# Design review: a nanobody against a DUF7660 protein

The starting design is a 123-residue nanobody that sits against a DUF7660 domain-containing protein from Bacteroidota, with all three CDR loops touching a mostly helical surface. Every structure here, and every gain, loss or tie, is computed rather than measured.

Target sequence: MNESYIDMNLDKLLEAVHSKETFSQFVKALKEDKMDEDAKEKNKPSSPYASGANGWENGEISAFLNAVERYGKDSNSISEEPSWKNFALLLYAGKFYE

Starting nanobody: EVQLVESGGGLVQPGGSLRLSCAASGFLSNVIIMGWFRQAPGQEREFVALIRLISRRTDYSDSARGRFTISRDNAKNTVYLQMNSLKPEDTGVYFCAALETLIFDPDIEPDYWGQGTQVTVSS

Predicted starting complex, target first:
């Protein structure tokens, strides 16, 4: 495995989710990613027509939840069976999905 | 159970352009990355480009960067490869691939392959 793809980031933590503990670790990282973006945006605001500094498309709670809902309803997005991984995927989609 | 169908290959002059399409169907719920690989005669299949379906981030091989663009039509589960400034060394069979993992490594074996579409760049 190429070490450049092992760097700690949201994708790596999401890939590793399989339990309550690893899910909680992912949620913590997602939260910190948003907090970090908020700090960056305070110093150097992005265009209102672009994603924020860390790539967040959905910065308000309602927009985030709408994205989670829409992704969950997509017939090909996640499997029907509940799992810690599927819950994490839904939250991850909240950041990007429109 | 995932099926990938490529189209858009053909014969083109050096410096020309082609646009490849990959239509995905079947159980796509676990597919997270789609991308393109290519294989020249007598060579190993090599990575060309990928797109991460949730984040929309893209990556390219060194040979593709700056000349090729991968994109996605979200509504149709279709991924495109726009190939510009084509060179004879780009000749080969281009395969669409799909992965169920978020972590990409050029040495990783994709979970699904298409049949391939021939691209020939002749001088």
């Amino acid at each position: 495995m190429n070490e450049s793809y092992i760097d700690m980031n949201l994708d790596k933590l999401l890939e590793a989710v399989h339990s309550k503990e690893t899910f909680s670790q992912f949620v913590k990282a997602l939260k910190e990613d948003k907090m970090d973006e908020d700090a960056k945006e305070k110093n150097k605001p992005s265009s209102p027509y672009a994603s924020g500094a860390n790539g967040w498309e959905n910065g308000e709670i309602s927009a985030f939840l709408n994205a989670v809902e829409r992704y969950g309803k997509d017939s090909n997005s996640i499997s029907e069976e509940p799992s810690w991984k599927n819950f994490a995927l839904l939250l991850y989609a909240g950041k990007f999905y429109e | 159970e995932v099926q990938l169908v490529e189209s858009g290959g053909g014969l083109v002059q050096p410096g020309g352009s082609l646009r490849l399409s990959c239509a995905a169907s079947g159980f796509l719920s676990n597919v997270i990355i789609m991308g393109w690989f290519r294989q020249a005669p007598g060579q190993e299949r090599e990575f060309v480009a990928l797109i991460r379906l949730i984040s929309r981030r893209t990556d390219y091989s060194d040979s593709a960067r700056g000349r090729f663009t991968i994109s996605r039509d979200n509504a149709k589960n279709t991924v495109y490869l726009q190939m510009n400034s084509l060179k004879p060394e780009d000749t080969g069979v281009y395969f669409c691939a799909a992965l169920e993992t978020l972590i990409f490594d050029p040495d990783i074996e994709p979970d699904y392959w298409g049949q391939g579409t021939q691209v020939t760049v002749s001088s």

Residues are numbered sequentially along each chain, without an antibody numbering scheme. In CDR1, L28 and S29 rest on the target's N76 and I78. In CDR2, I54 nestles against target Y71, Y92 and A93, and S55 lies on target F96. The same loop supplies salt bridges from R52 and R57 to target D11, and from R56 to target E57. In CDR3, T101 hydrogen-bonds to target E15, while L102 and I103 cover the helix face formed by target D11, K12, L14 and E15.

## The CDR1 edge and the flanks of CDR3

My read on the first design, S29->A, is probably no real difference in predicted affinity. Losing the hydroxyl moves this CDR1 contact from target I78 to S79. Elsewhere, binder I54 picks up target F96, and binder L102 stops packing against target E15. These small changes may offset each other, and the starting design remains the baseline.

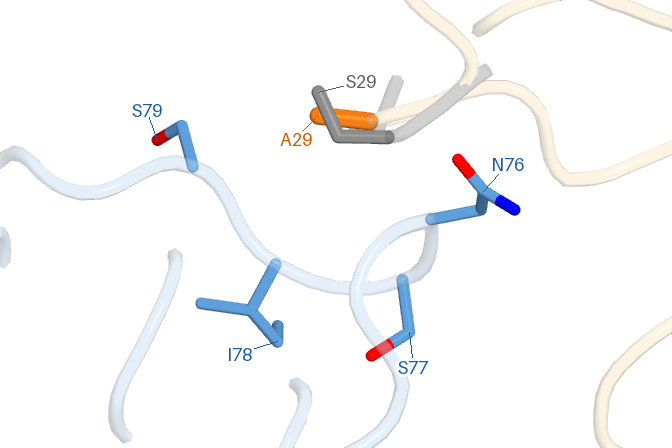
S29->A beside target N76, S77, I78 and S79, with the old side chain gray, the new one orange and target residues blue. Only one of the repeated predictions is pictured each time, with dashes for its possible hydrogen bonds; the text counts only contacts that most of the models share.

Against the target, L99->F makes for an essentially unchanged binder in the predictions. Neither side chain at this CDR3 position keeps a lasting target contact. The pose does shift, and binder R52 loses its salt bridge to target D11, with no evident net cost. L99 stays.

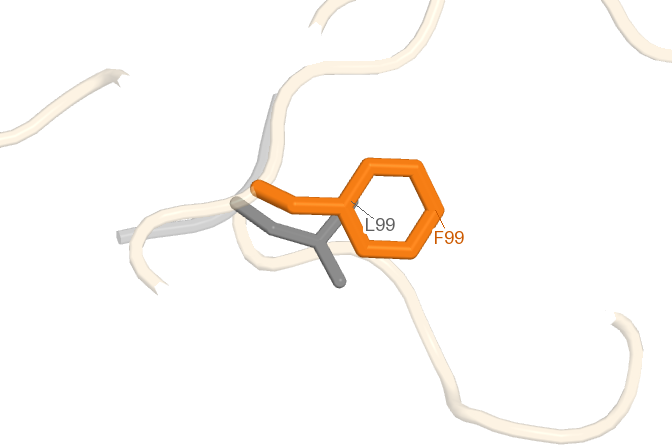
L99->F, with no target residue near enough to be drawn.

The D105->F variant is predicted to bind far less strongly than the baseline. This CDR3 aspartate has no stable partner on the target, yet with phenylalanine the nanobody cannot be placed reliably. The contacts do not explain the loss, and the swap is dropped.

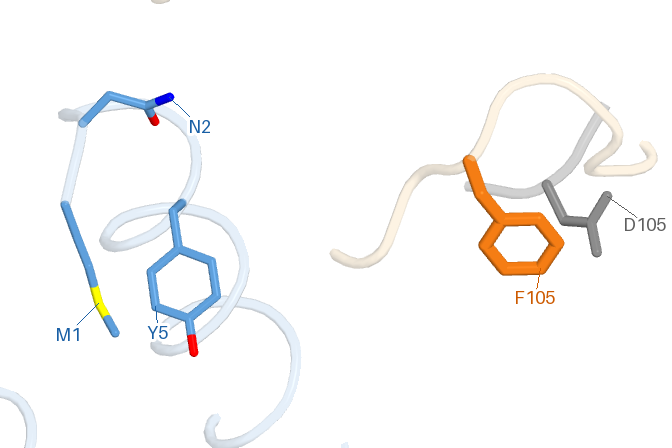
D105->F near target M1, N2 and Y5.

## CDR2 at the target's E57

Within the binder, R56->T sharply decreases modelled affinity. Arginine reaches target E57 to form a salt bridge, while the threonine design has no dependable binding position. A short, neutral side chain probably cannot replace that reach and charge, so R56 is retained.

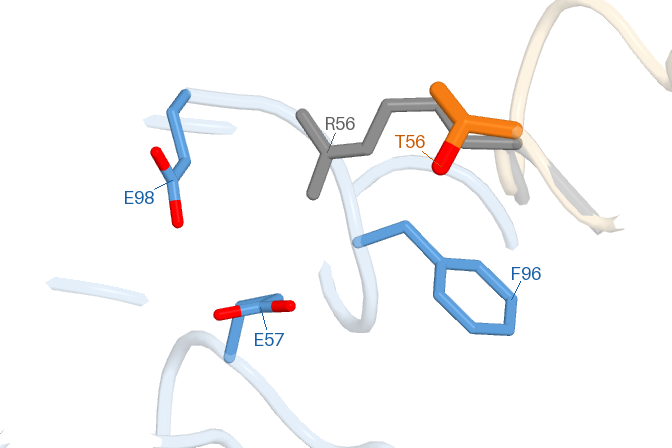
R56->T laid onto the baseline's pose, with target E57, F96 and E98.

## CDR3 and the helix around E15

Following F104->M, this binder is expected to hold the target much less tightly. F104 makes no persistent target contact, but methionine leaves the complex poorly defined. The ring may support the shape of CDR3, though the interface contacts cannot show that. The baseline keeps F104.

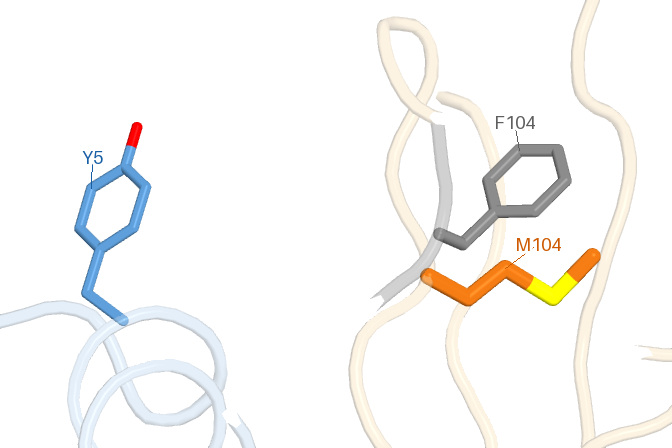
F104->M near target Y5.

The prediction for I103->L places it about level with the baseline. Leucine covers the same target residues as isoleucine, D11, K12 and E15, although neighboring binder L102 loses its packing on E15. A differently branched side chain of equal size seems acceptable, but the swap is not adopted.

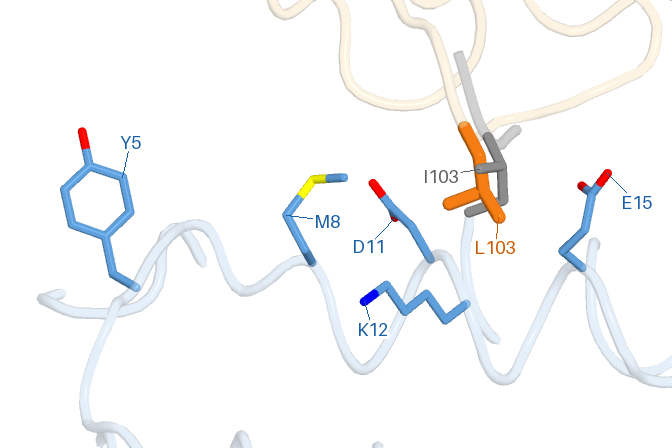
I103->L among target Y5, M8, D11, K12 and E15.

I read T101->Y as a probable loss in computed affinity. Threonine offers a hydrogen bond to target E15, and the tyrosine design yields no trustworthy pose. Tyrosine also has a hydroxyl, but carries it beyond a large ring, likely too far out for the same bond. T101 stays.

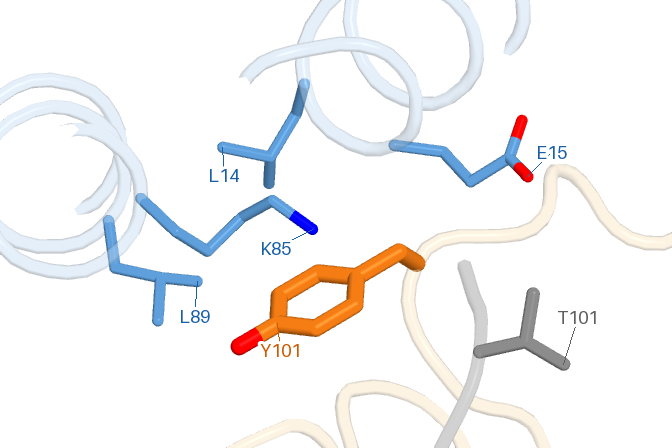
T101->Y with target L14, E15, K85 and L89.

Swapping I103->A makes for a worse predicted binder. Isoleucine spans target D11, K12 and E15, whereas with alanine the placement becomes uncertain. Even charged residues offer nonpolar carbons to pack against, and a lone methyl is probably too small to cover them. The swap is set aside.

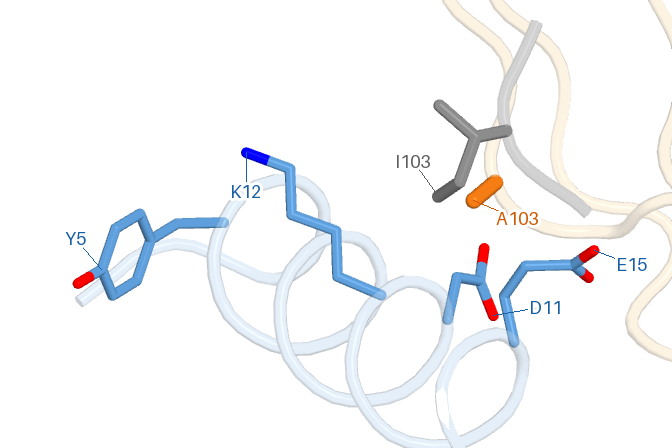
I103->A with target Y5, D11, K12 and E15.

The D105->V variant binds far less strongly than the baseline in the calculations. There is no steady aspartate contact to lose, yet again no clear pose emerges. Two hydrophobic replacements of different sizes both fare badly, which suggests that the aspartate's charge or polarity matters, perhaps to the loop's conformation. D105 remains.

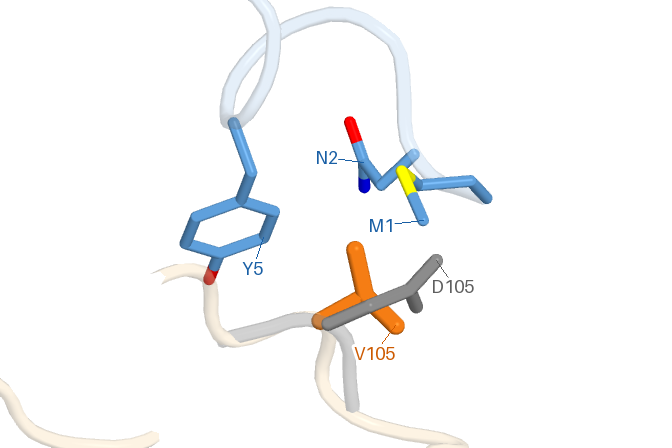
D105->V laid onto the baseline's pose, with target M1, N2 and Y5.

## The helix face from L89 to F96

In CDR1, I32->H greatly increases predicted affinity. Isoleucine only grazes target L89, while histidine packs against it. The flat ring may fit this surface better than a branched chain, and its polarity may suit a partly exposed site. This design becomes the baseline, carrying H32 forward.

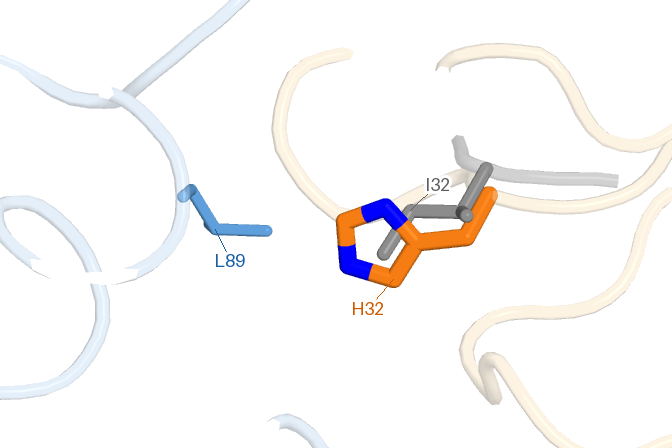
I32->H beside target L89.

After S55->F, the nanobody is expected to bind far less tightly than the new baseline. The small CDR2 serine lies against target F96, and with phenylalanine no convincing arrangement is found. Pairing two aromatic rings can be favorable, but there is probably too little room here. S55 is kept.

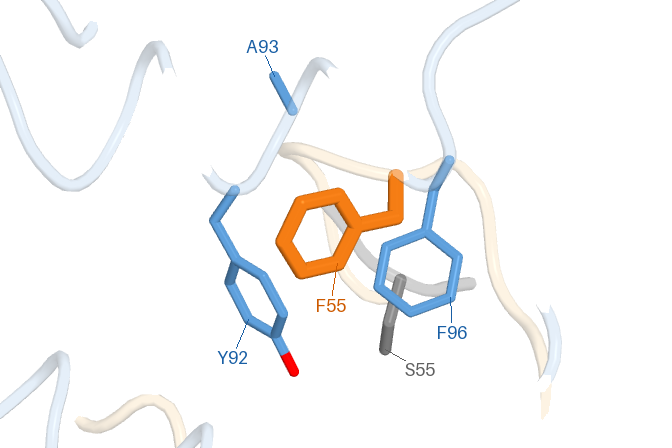
S55->F with target Y92, A93 and F96.

## Along CDR3 and the CDR1 edge

Computation puts D107->G roughly level with the baseline. Neither residue holds a contact with the target. Unlike nearby D105, this CDR3 aspartate appears dispensable, although removing it brings no advantage and the baseline is unchanged.

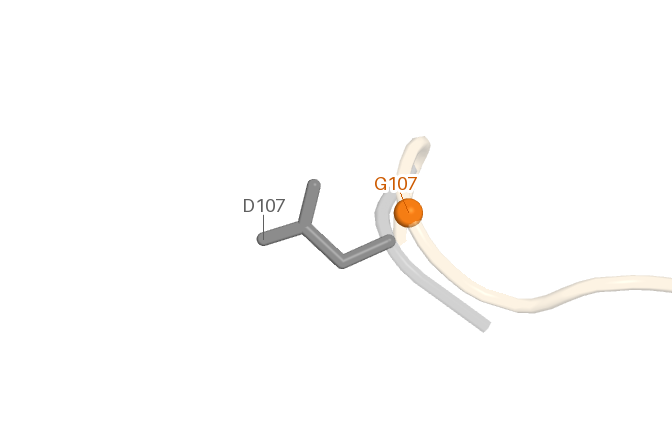
D107->G, with no target residue within drawing range.

My read on S29->A, now alongside H32, is probably no real change in modelled affinity. Serine touches target I78 and S79 in this background, and alanine keeps only I78. The S79 contact seems to count for little, and S29 stays.

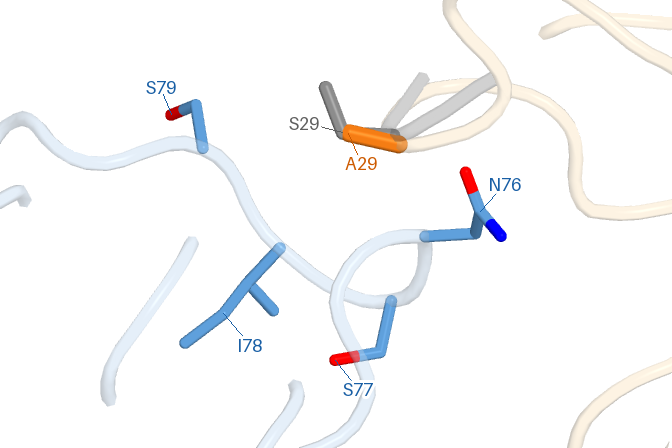
S29->A in the H32 background, with target N76, S77, I78 and S79.

Against the target, I103->V gives a binder of about the same predicted strength. Valine is one carbon smaller but still reaches target D11, K12 and E15. Together with the leucine and alanine designs, this suggests a need for some aliphatic bulk, with latitude in its shape. The baseline retains I103.

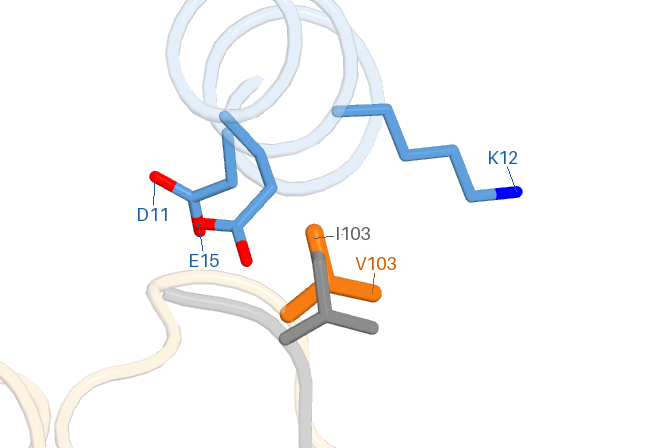
I103->V against target D11, K12 and E15.

## CDR2 at the target's S4 and D11

The R52->K variant is predicted to bind more strongly than the baseline. Lysine preserves the salt bridge to target D11 and adds a hydrogen bond to the backbone of target S4. Binder R57 also adjusts, gaining packing on target I6 and a hydrogen bond to the backbone of target N54. In exchange, it gives up packing on target D7 and comes near the like charge of target K95. Lysine's compact charged tip may let the loop settle so that the new bonds outweigh those costs. K52 joins H32 in the baseline.

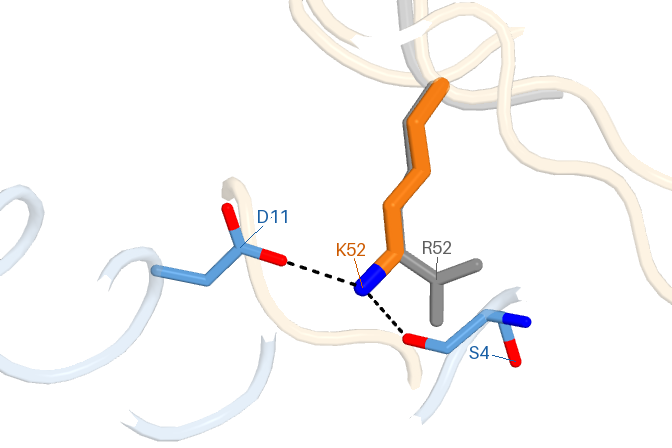
R52->K with target S4 and D11.

## CDR1 at the target's I78 and S79

With H32 and K52 in place, S29->A does not appreciably alter computed affinity. Both side chains rest on target I78 and S79, so the hydroxyl appears unnecessary, as in the other backgrounds. The swap is not carried forward.

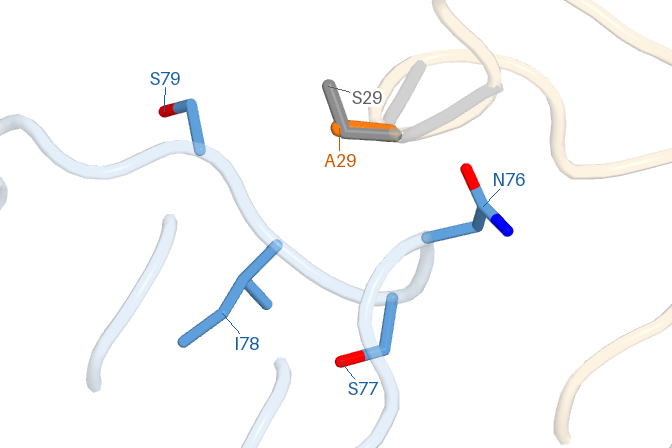
S29->A in the H32 and K52 background, with target N76, S77, I78 and S79.

## The interface as a whole

The best design combines I32->H and R52->K. It is predicted to bind far better than the starting nanobody, with moderate confidence in the modelled interface.

Final nanobody: EVQLVESGGGLVQPGGSLRLSCAASGFLSNVHIMGWFRQAPGQEREFVALIKLISRRTDYSDSARGRFTISRDNAKNTVYLQMNSLKPEDTGVYFCAALETLIFDPDIEPDYWGQGTQVTVSS

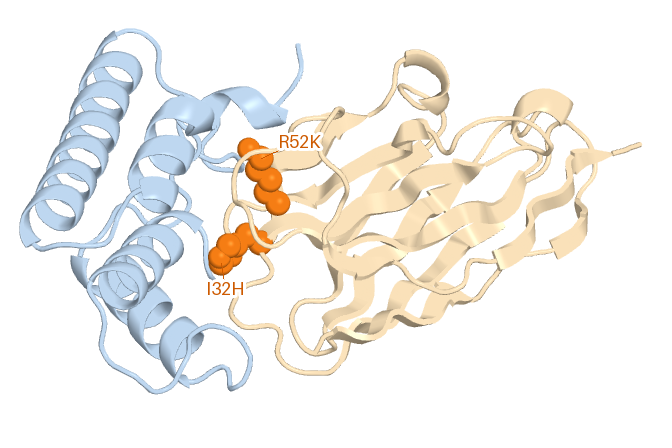
The final complex, with the target pale blue, the binder pale orange and the side chains from I32->H and R52->K as orange spheres.

The predictions favor a binder that combines close packing with positive charge facing the target's acidic residues. On the nonpolar patch, that means histidine at binder position 32 against target L89, and a small residue such as serine at 55 against target F96. Binder I54 covers target Y71, Y92 and A93, though no swap tests it. In CDR2, lysine is preferred at 52 for target D11 and S4, and arginine at 56 for target E57. Binder R57, T58 and D59, also untested, extend the final interface along the target's N-terminal stretch, where R57 forms a salt bridge with D7.

In CDR3, the predictions favor a compact hydrogen-bond donor at 101 for target E15 and, next to L102, an aliphatic residue at 103, where isoleucine, leucine and valine all serve. Binder positions 29, 99 and 107 tolerate the swaps tried without benefiting. The changes to avoid are large aromatics at 55 or 101, a short neutral residue at 56, alanine at 103, methionine at 104 and hydrophobic residues at 105. Binder F104 and D105 are worth preserving even though neither has a steady target contact in the modelled complex.